Scientist: The binder covers a largely helical surface, with hydrophobic side chains in the middle and charges along one edge. It belongs to a pentatricopeptide repeat-containing protein from Papaver somniferum.

The target sequence is: MHVGSSLIEMYAKCGNLTDAEYVFHAMPTRDMISWNSIIKAYSQNGYPKKAIMHFRKMTEEEGIKPTSTTFVAVLSACSHSGLVDEGLTFLRQ

The starting binder, a nanobody, is: QVQLQESGGGLVQAGGSLRLSCAASGNDFSLLPAGWYRQAPGKEREFVAGIFDSRYTDYADSVKGRFTISRDNAKNTVYLQMNSLKPEDTAVYYCAVAVSSKDSLSEDYLYWGQGTQVTVSS

Computed backbone of the complex, before any changes:
Amino acid sequence: MHVGSSLIEMYAKCGNLTDAEYVFHAMPTRDMISWNSIIKAYSQNGYPKKAIMHFRKMTEEEGIKPTSTTFVAVLSACSHSGLVDEGLTFLRQ
Amino acid sequence: QVQLQESGGGLVQAGGSLRLSCAASGNDFSLLPAGWYRQAPGKEREFVAGIFDSRYTDYADSVKGRFTISRDNAKNTVYLQMNSLKPEDTAVYYCAVAVSSKDSLSEDYLYWGQGTQVTVSS
Repeated sequence: MHVGSSLIEMYAKCGNLTDAEYVFHAMPTRDMISWNSIIKAYSQNGYPKKAIMHFRKMTEEEGIKPTSTTFVAVLSACSHSGLVDEGLTFLRQ
Repeated sequence: QVQLQESGGGLVQAGGSLRLSCAASGNDFSLLPAGWYRQAPGKEREFVAGIFDSRYTDYADSVKGRFTISRDNAKNTVYLQMNSLKPEDTAVYYCAVAVSSKDSLSEDYLYWGQGTQVTVSS
């Protein structure tokens, strides 16, 4: 449970999104923490389309309620795609 | 191109209420996440509230029970109802809306409003 999500976050920080995705899909169950981790991984690595897609899967397909962490993750991913001022740079991490 | 128009800010006494609006022109953002952020003088911009599909909302702990985010899909508008306002709520409030590119899902955007000032006096 916590080990899988920690691995996702580790691989994402190293820029290894392929292994982060592999861990996510290999987990026997995926909860809010694992969904937040993969969405954050896409945000950190500049993949706003995948971040939004997983957000929609989490909510619409899996019925898992997004939290403030989830919203921050997906909105910061989208800011990578369309910058409008310097305020957006603090969301990229 | 999407443009965001924020309104509803102003000066209010502690304990009062304000309702912020963020109207988007262009694409329907009801299928995409939206939210409100705020930035007080000398502080970093912080998350306030998020909404998706009108049904999914969450809030920063500091505003839970006092603020309510909602949307009107017909008007393509997101609202922030702020009740029981406190001086520490004083900030510039920004709406943020994710939008898709018009011709592919590979180009998604996040748009920010220009901000609306909320000042809560003691």

Colleague: The structures and outcomes here are computed, so experiments might show different effects on binding. Numbering is sequential along each chain, without an antibody scheme. The binder's CDR1, CDR2 and framework cover the hydrophobic patch around target F55, F71 and L75, and CDR3 reaches target I52 and C78. Each step is compared with the parent sequence, the best design so far.

Scientist: How does replacing the binder's D with R at position 58, and S with T at position 106, change affinity?

Colleague: It probably lowers it sharply, and no reliable pose is predicted. In CDR2, D58 lies against target T67, S68 and F71, hydrogen bonding to the S68 backbone, while S106 in CDR3 only grazes target K49. Arginine may be too long for position 58, but neither replacement is isolated.

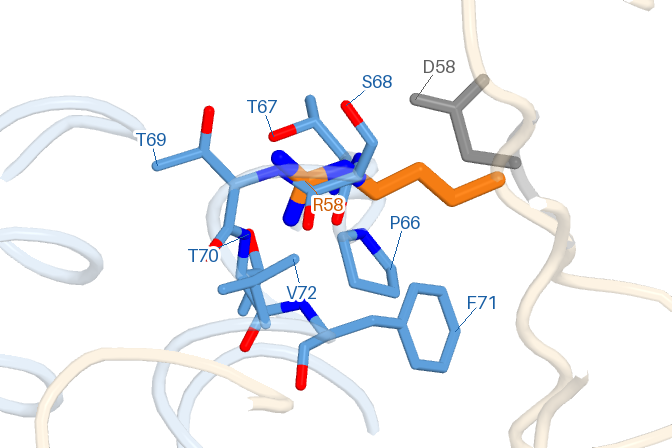
D to R at position 58, overlaid on the parent pose near target T67, S68 and F71, with the old side chain gray, the new orange and target residues blue. Dashes in these pictures mark polar contacts in a single prediction; the text follows the consensus of the predictions, so the two can differ.

Scientist: Does Y to R at position 59 make the association less stable?

Colleague: Yes, it is predicted to, and the pose becomes uncertain. This CDR2 tyrosine only brushes target S68, so the contacts don't explain the loss.

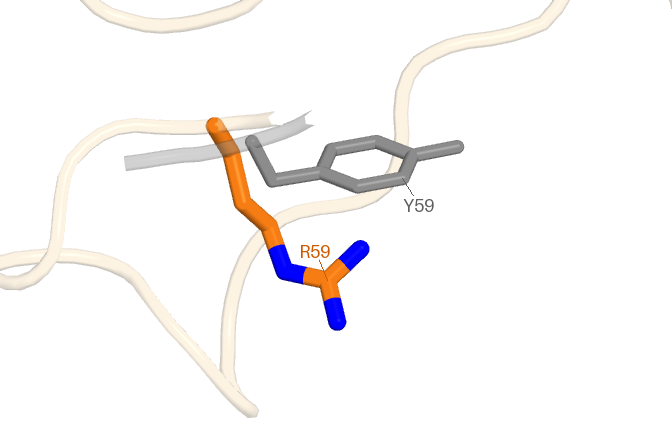
Y to R at position 59, with no target residue close enough to draw.

Scientist: Briefly, what do P to V at position 33 and D to A at position 58 do to binding?

Colleague: They improve it in the prediction, and both join the parent sequence. In CDR1, V33 keeps proline's contacts with target F55, F71 and V74 and adds L75. A58 gives up the hydrogen bond to target S68 but still meets T67 and F71. Compact nonpolar side chains plausibly suit this patch, though the credit can't be divided.

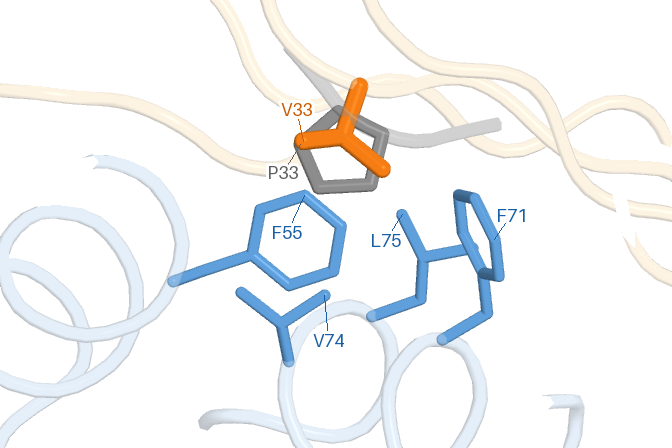
P to V at position 33, with target F55, F71, V74 and L75.

Scientist: How do A to G at position 96 and D to G at position 108 alter the interaction?

Colleague: The modelled interaction is diminished. Both CDR3 positions make only glancing contact: 96 with target L75 throughout, and 108 with target K49 and I52 before, P48 and K49 after. Little changes there, so the cost may lie in a more flexible loop.

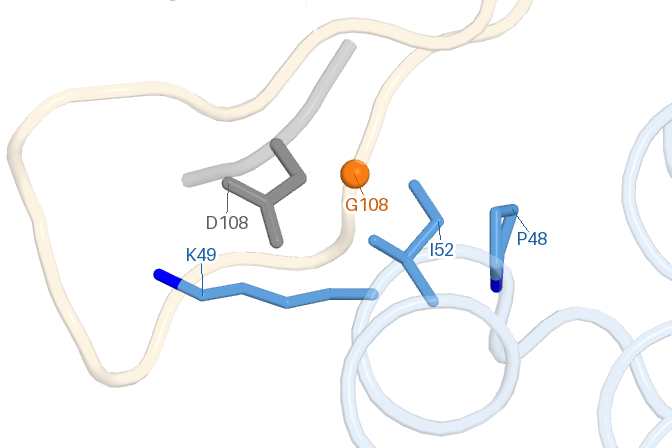
D to G at position 108, with target P48, K49 and I52.

Scientist: In which direction does D to Y at position 108 push binding?

Colleague: Upward, by prediction, so it is carried forward. Where aspartate hardly touched, tyrosine rests on target P48, K49 and I52, and its backbone hydrogen bonds to target S81. Binder A98 and L110 gain contact with target C78, although V33 loses target F55 and F52 loses target E60. The broad ring probably covers nonpolar surface that aspartate left open.

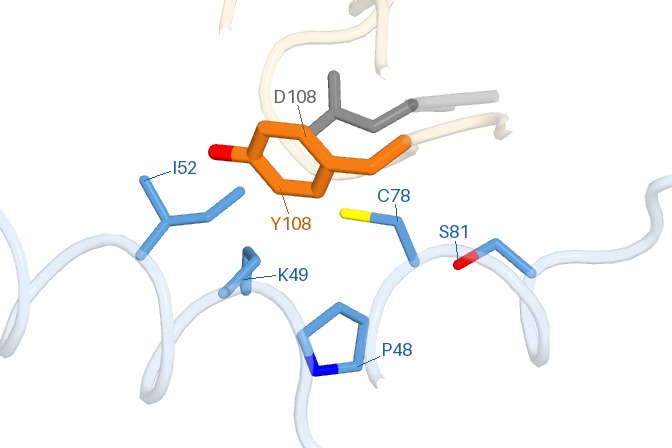
D to Y at position 108, with the old binder overlaid on the new pose near target P48, K49, I52, C78 and S81.

Scientist: Any binding penalty from D to R at position 53 with S to D at position 106?

Colleague: None; the prediction is a bonus, and both enter the parent sequence. In CDR2, D53 had a salt bridge to target R56 but sat near the like charge of target E60. R53 reverses that, pairing with E60 while lying near R56. D106 turns simple contact with target K49 into a salt bridge, and binder L32 gains target I52. The extra charge pair may explain the gain, but neither replacement is tried alone.

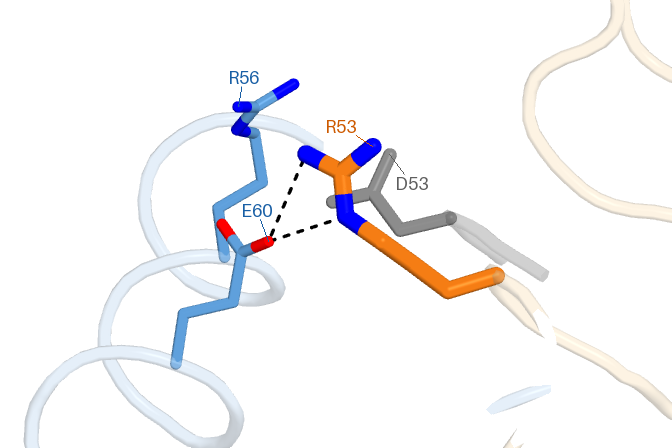
D to R at position 53, with target R56 and E60.

Scientist: What does Y to F at position 56 do to affinity?

Colleague: It probably lowers it greatly. This CDR2 tyrosine sits on target T59 and P66. Phenylalanine keeps both and adds target G63, I64 and K65, but the pose shifts, and binder V33, F47 and F52 lose target L75, V72 and E60, respectively. Without its hydroxyl, the ring may settle differently and draw the binder off its hydrophobic seat.

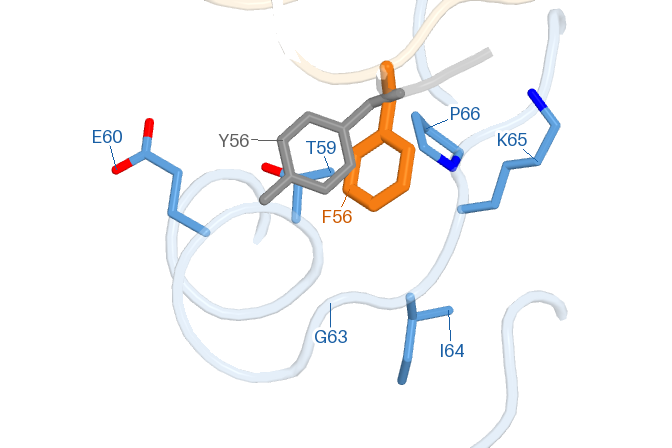
Y to F at position 56, with target T59 and G63 through P66.

Scientist: Is the association less stable with F to T at position 52 alongside Y to F at position 56?

Colleague: Yes, it is expected to be. Binder F56 again spreads along the target loop. In CDR2, T52 keeps target F55 and F71 but loses E60, and binder L32, V33 and Y108 each lose a contact. The drop is smaller than with F56 alone, which the contacts don't explain.

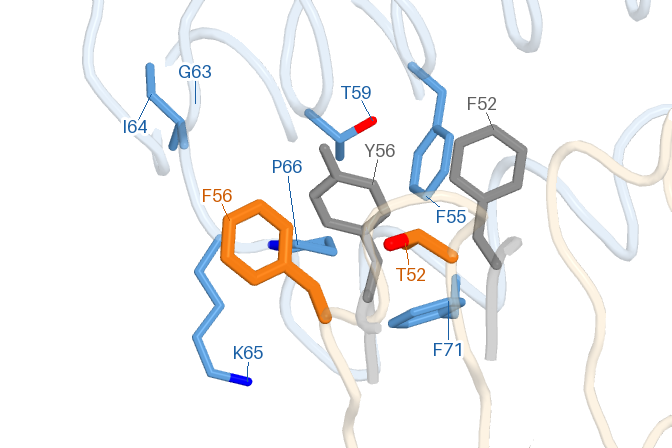
F to T at position 52 and Y to F at position 56, with target F55, T59, P66 and F71.

Scientist: And binding with Y to S at position 56 plus Y to N at position 109?

Colleague: Predicted binding is badly impaired, with no dependable pose. Serine offers a hydroxyl but no ring to cover target T59 and P66. Y109 in CDR3 only skims target C78, so position 56 is the likelier cause.

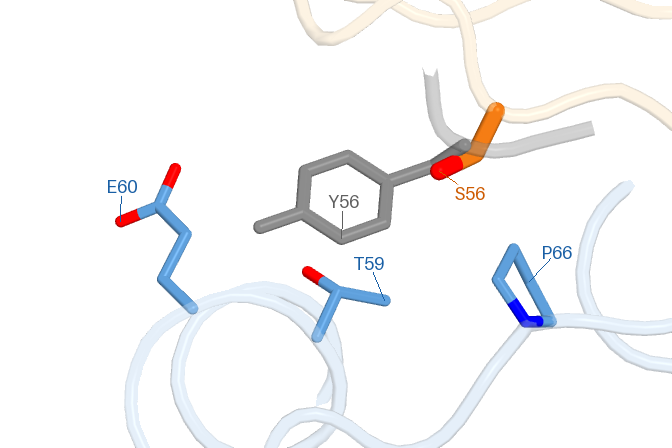
Y to S at position 56, with target T59, E60 and P66.

Scientist: What happens to the interaction with R to K at position 53 and Y to E at position 108?

Colleague: It is greatly diminished in the model. K53 loses the salt bridge to target E60 yet stays near the positive target R56. E108 retains target I52 and C78 but no longer lies on K49. New backbone hydrogen bonds, from E108 to target S81 and D106 to target K49, apparently don't compensate.

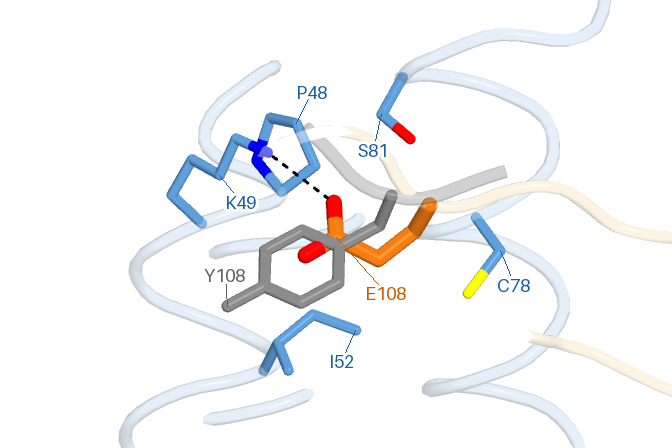
Y to E at position 108, with target P48, K49, I52, C78 and S81.

Scientist: Which way do V to S at position 33 and F to T at position 52 push binding?

Colleague: Steeply downward in the prediction, leaving no credible pose. V33 covers target F71, V74 and L75, while binder F52 covers target F55, E60 and F71. Smaller, polar side chains at both positions probably leave the hydrophobic center poorly filled.

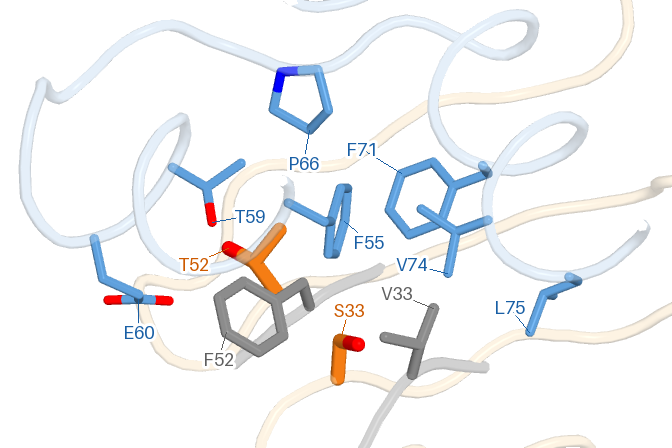
V to S at position 33 and F to T at position 52, with target F55, F71, V74 and L75.

Scientist: Is there a penalty for Y to V at position 56 with T to I at position 57?

Colleague: Yes, a large predicted one, and the pose is unresolved. Valine probably can't reproduce tyrosine's fit on target T59 and P66. Binder T57 only brushes target K65, P66 and F71, though isoleucine there could also contribute.

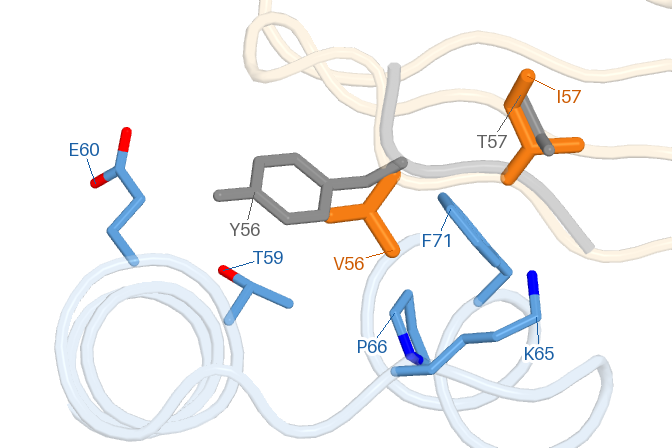
Y to V at position 56 and T to I at position 57, overlaid on the parent pose near target T59, K65, P66 and F71.

Scientist: How does F to T at position 52 alone change affinity?

Colleague: It probably lowers it. Threonine again keeps target F55 and F71 and loses E60. The pose shifts and, despite some new contacts, binder L32, V33 and A98 lose target I52, V74 and C78, respectively. The phenyl ring seems to help seat the whole binder.

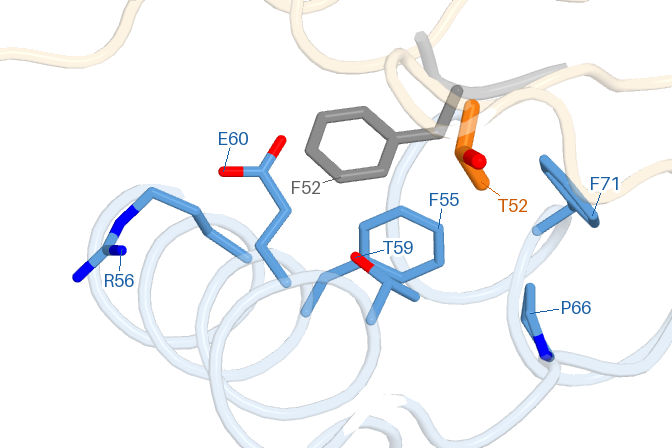
F to T at position 52, with target F55, E60 and F71.

Scientist: Do Y to N at position 59 and L to F at position 110 destabilize the association?

Colleague: No, predicted stability is about the same, and the parent sequence stays. N59 loses the backbone hydrogen bond that Y59 now makes to target S68. In CDR3, F110 keeps target C78 and S79 but loses L75 and the backbone hydrogen bond with C78. New contacts from binder F52 and L105 may offset this.

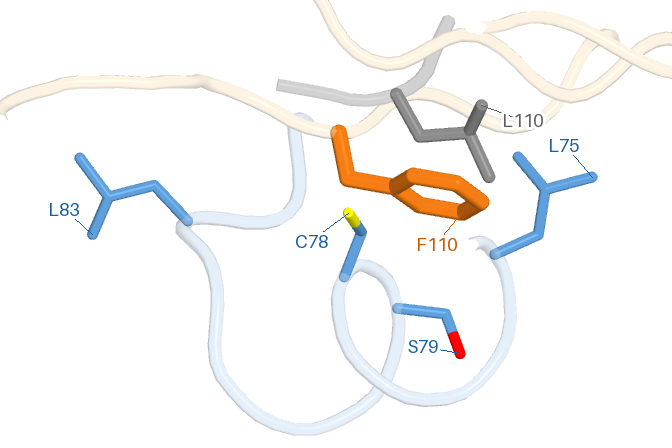
L to F at position 110, with target L75, C78, S79 and L83.

Scientist: Briefly, how does binding fare with Y to L at position 56 and Y to R at position 59?

Colleague: It is severely impaired in the prediction, and no pose is trustworthy. The tyrosines held target T59 and P66, and target S68, respectively. Binder R59 was unfavorable earlier, so leucine can't take all the blame.

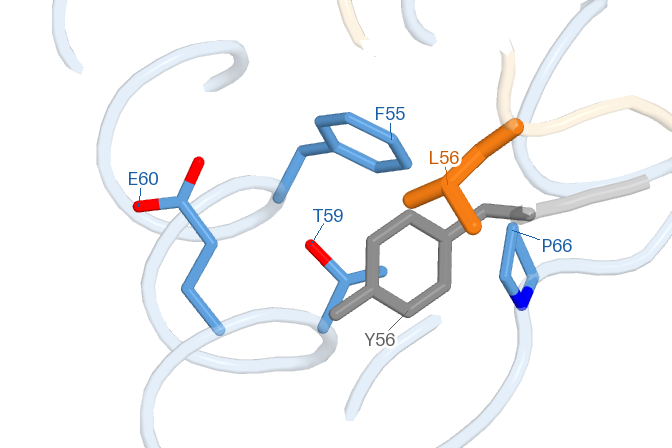
Y to L at position 56, with target F55, T59, E60 and P66.

Scientist: How does V to Y at position 33 alter the interaction?

Colleague: The computed interaction is much diminished, without a convincing pose. Valine fits against target F71, V74 and L75, where tyrosine is probably too bulky.

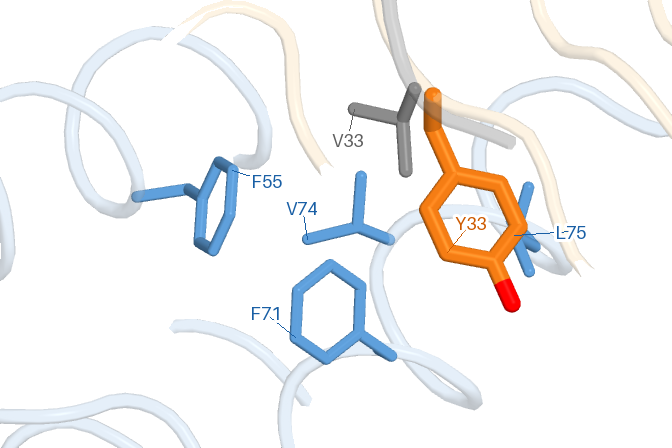
V to Y at position 33, overlaid on the parent pose near target F55, F71, V74 and L75.

Scientist: Where does Y to P at position 109 push binding?

Colleague: Nowhere; predicted binding stays about level, and the parent sequence is kept. Tyrosine grazes target C78, and proline grazes target C78, S81 and L83. Binder Y108 loses target C78, but position 109 itself seems peripheral.

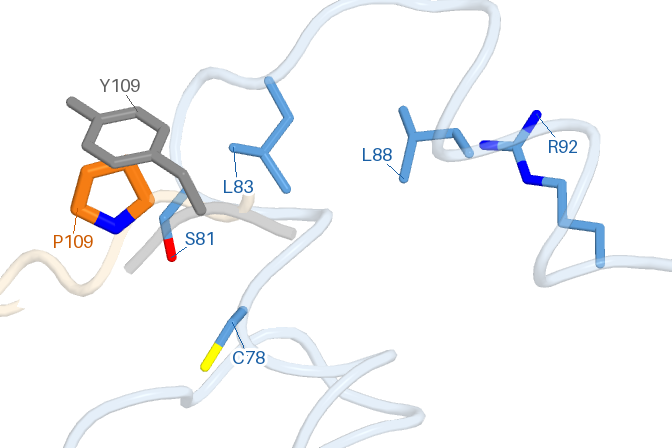
Y to P at position 109, with target C78, S81 and L83.

Scientist: Any penalty from E to D at position 107 with Y to R at position 108?

Colleague: Yes, a penalty is predicted. Position 107 has no steady target contact either way. R108 keeps target C78, gains P48 and hydrogen bonds to the A77 backbone, but loses K49 and I52. The pose shifts, and binder Y59 loses its hydrogen bond to target S68. Arginine may be a poor neighbor for the target's positive K49.

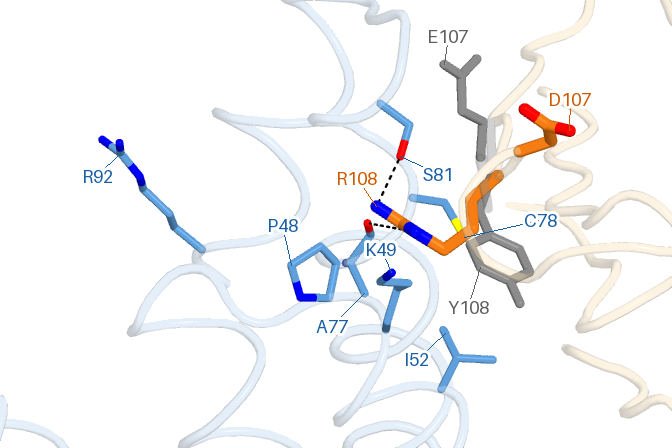
E to D at position 107 and Y to R at position 108, with target P48, K49, I52, A77 and C78.

Scientist: Which design is best overall?

Colleague: The parent sequence carrying V33, R53, A58, D106 and Y108. It is predicted to bind far better than the start, with moderate confidence in its interface.

Its sequence is: QVQLQESGGGLVQAGGSLRLSCAASGNDFSLLVAGWYRQAPGKEREFVAGIFRSRYTAYADSVKGRFTISRDNAKNTVYLQMNSLKPEDTAVYYCAVAVSSKDSLDEYYLYWGQGTQVTVSS

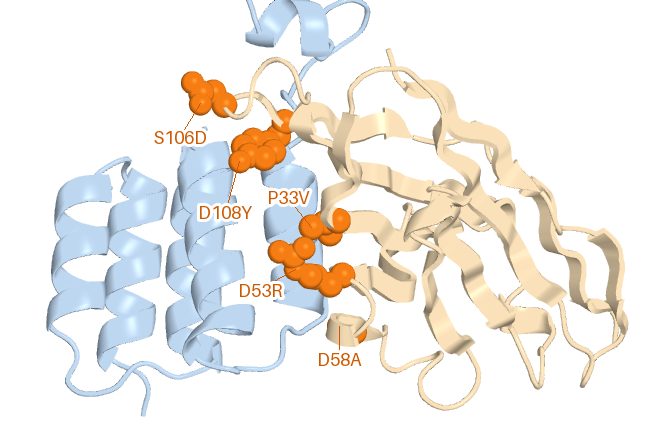
The whole final complex, with the target pale blue, the binder pale orange and side chains that differ from the start as orange spheres.

Scientist: So what does this target want from a binder?

Colleague: The predictions favor a closely fitted hydrophobic center. That means compact V33 and A58 and aromatic F52 around target F71, with framework Y37 and F47 on target L75 and V72. They favor tyrosine at binder position 56 on target T59 and P66, since every variant lacking it fares worse. In CDR3, they favor Y108 across target K49, I52 and C78, with L110 alongside. At the edge, they favor R53 facing target E60 and D106 facing target K49, though that evidence comes from paired replacements.

They disfavor a bulky ring at binder position 33, threonine at 52, arginine at 59 and, less certainly, arginine at 58 and glycine or charged side chains at 108. Extra contacts are no sure gain when they come with a shift in the binder's pose.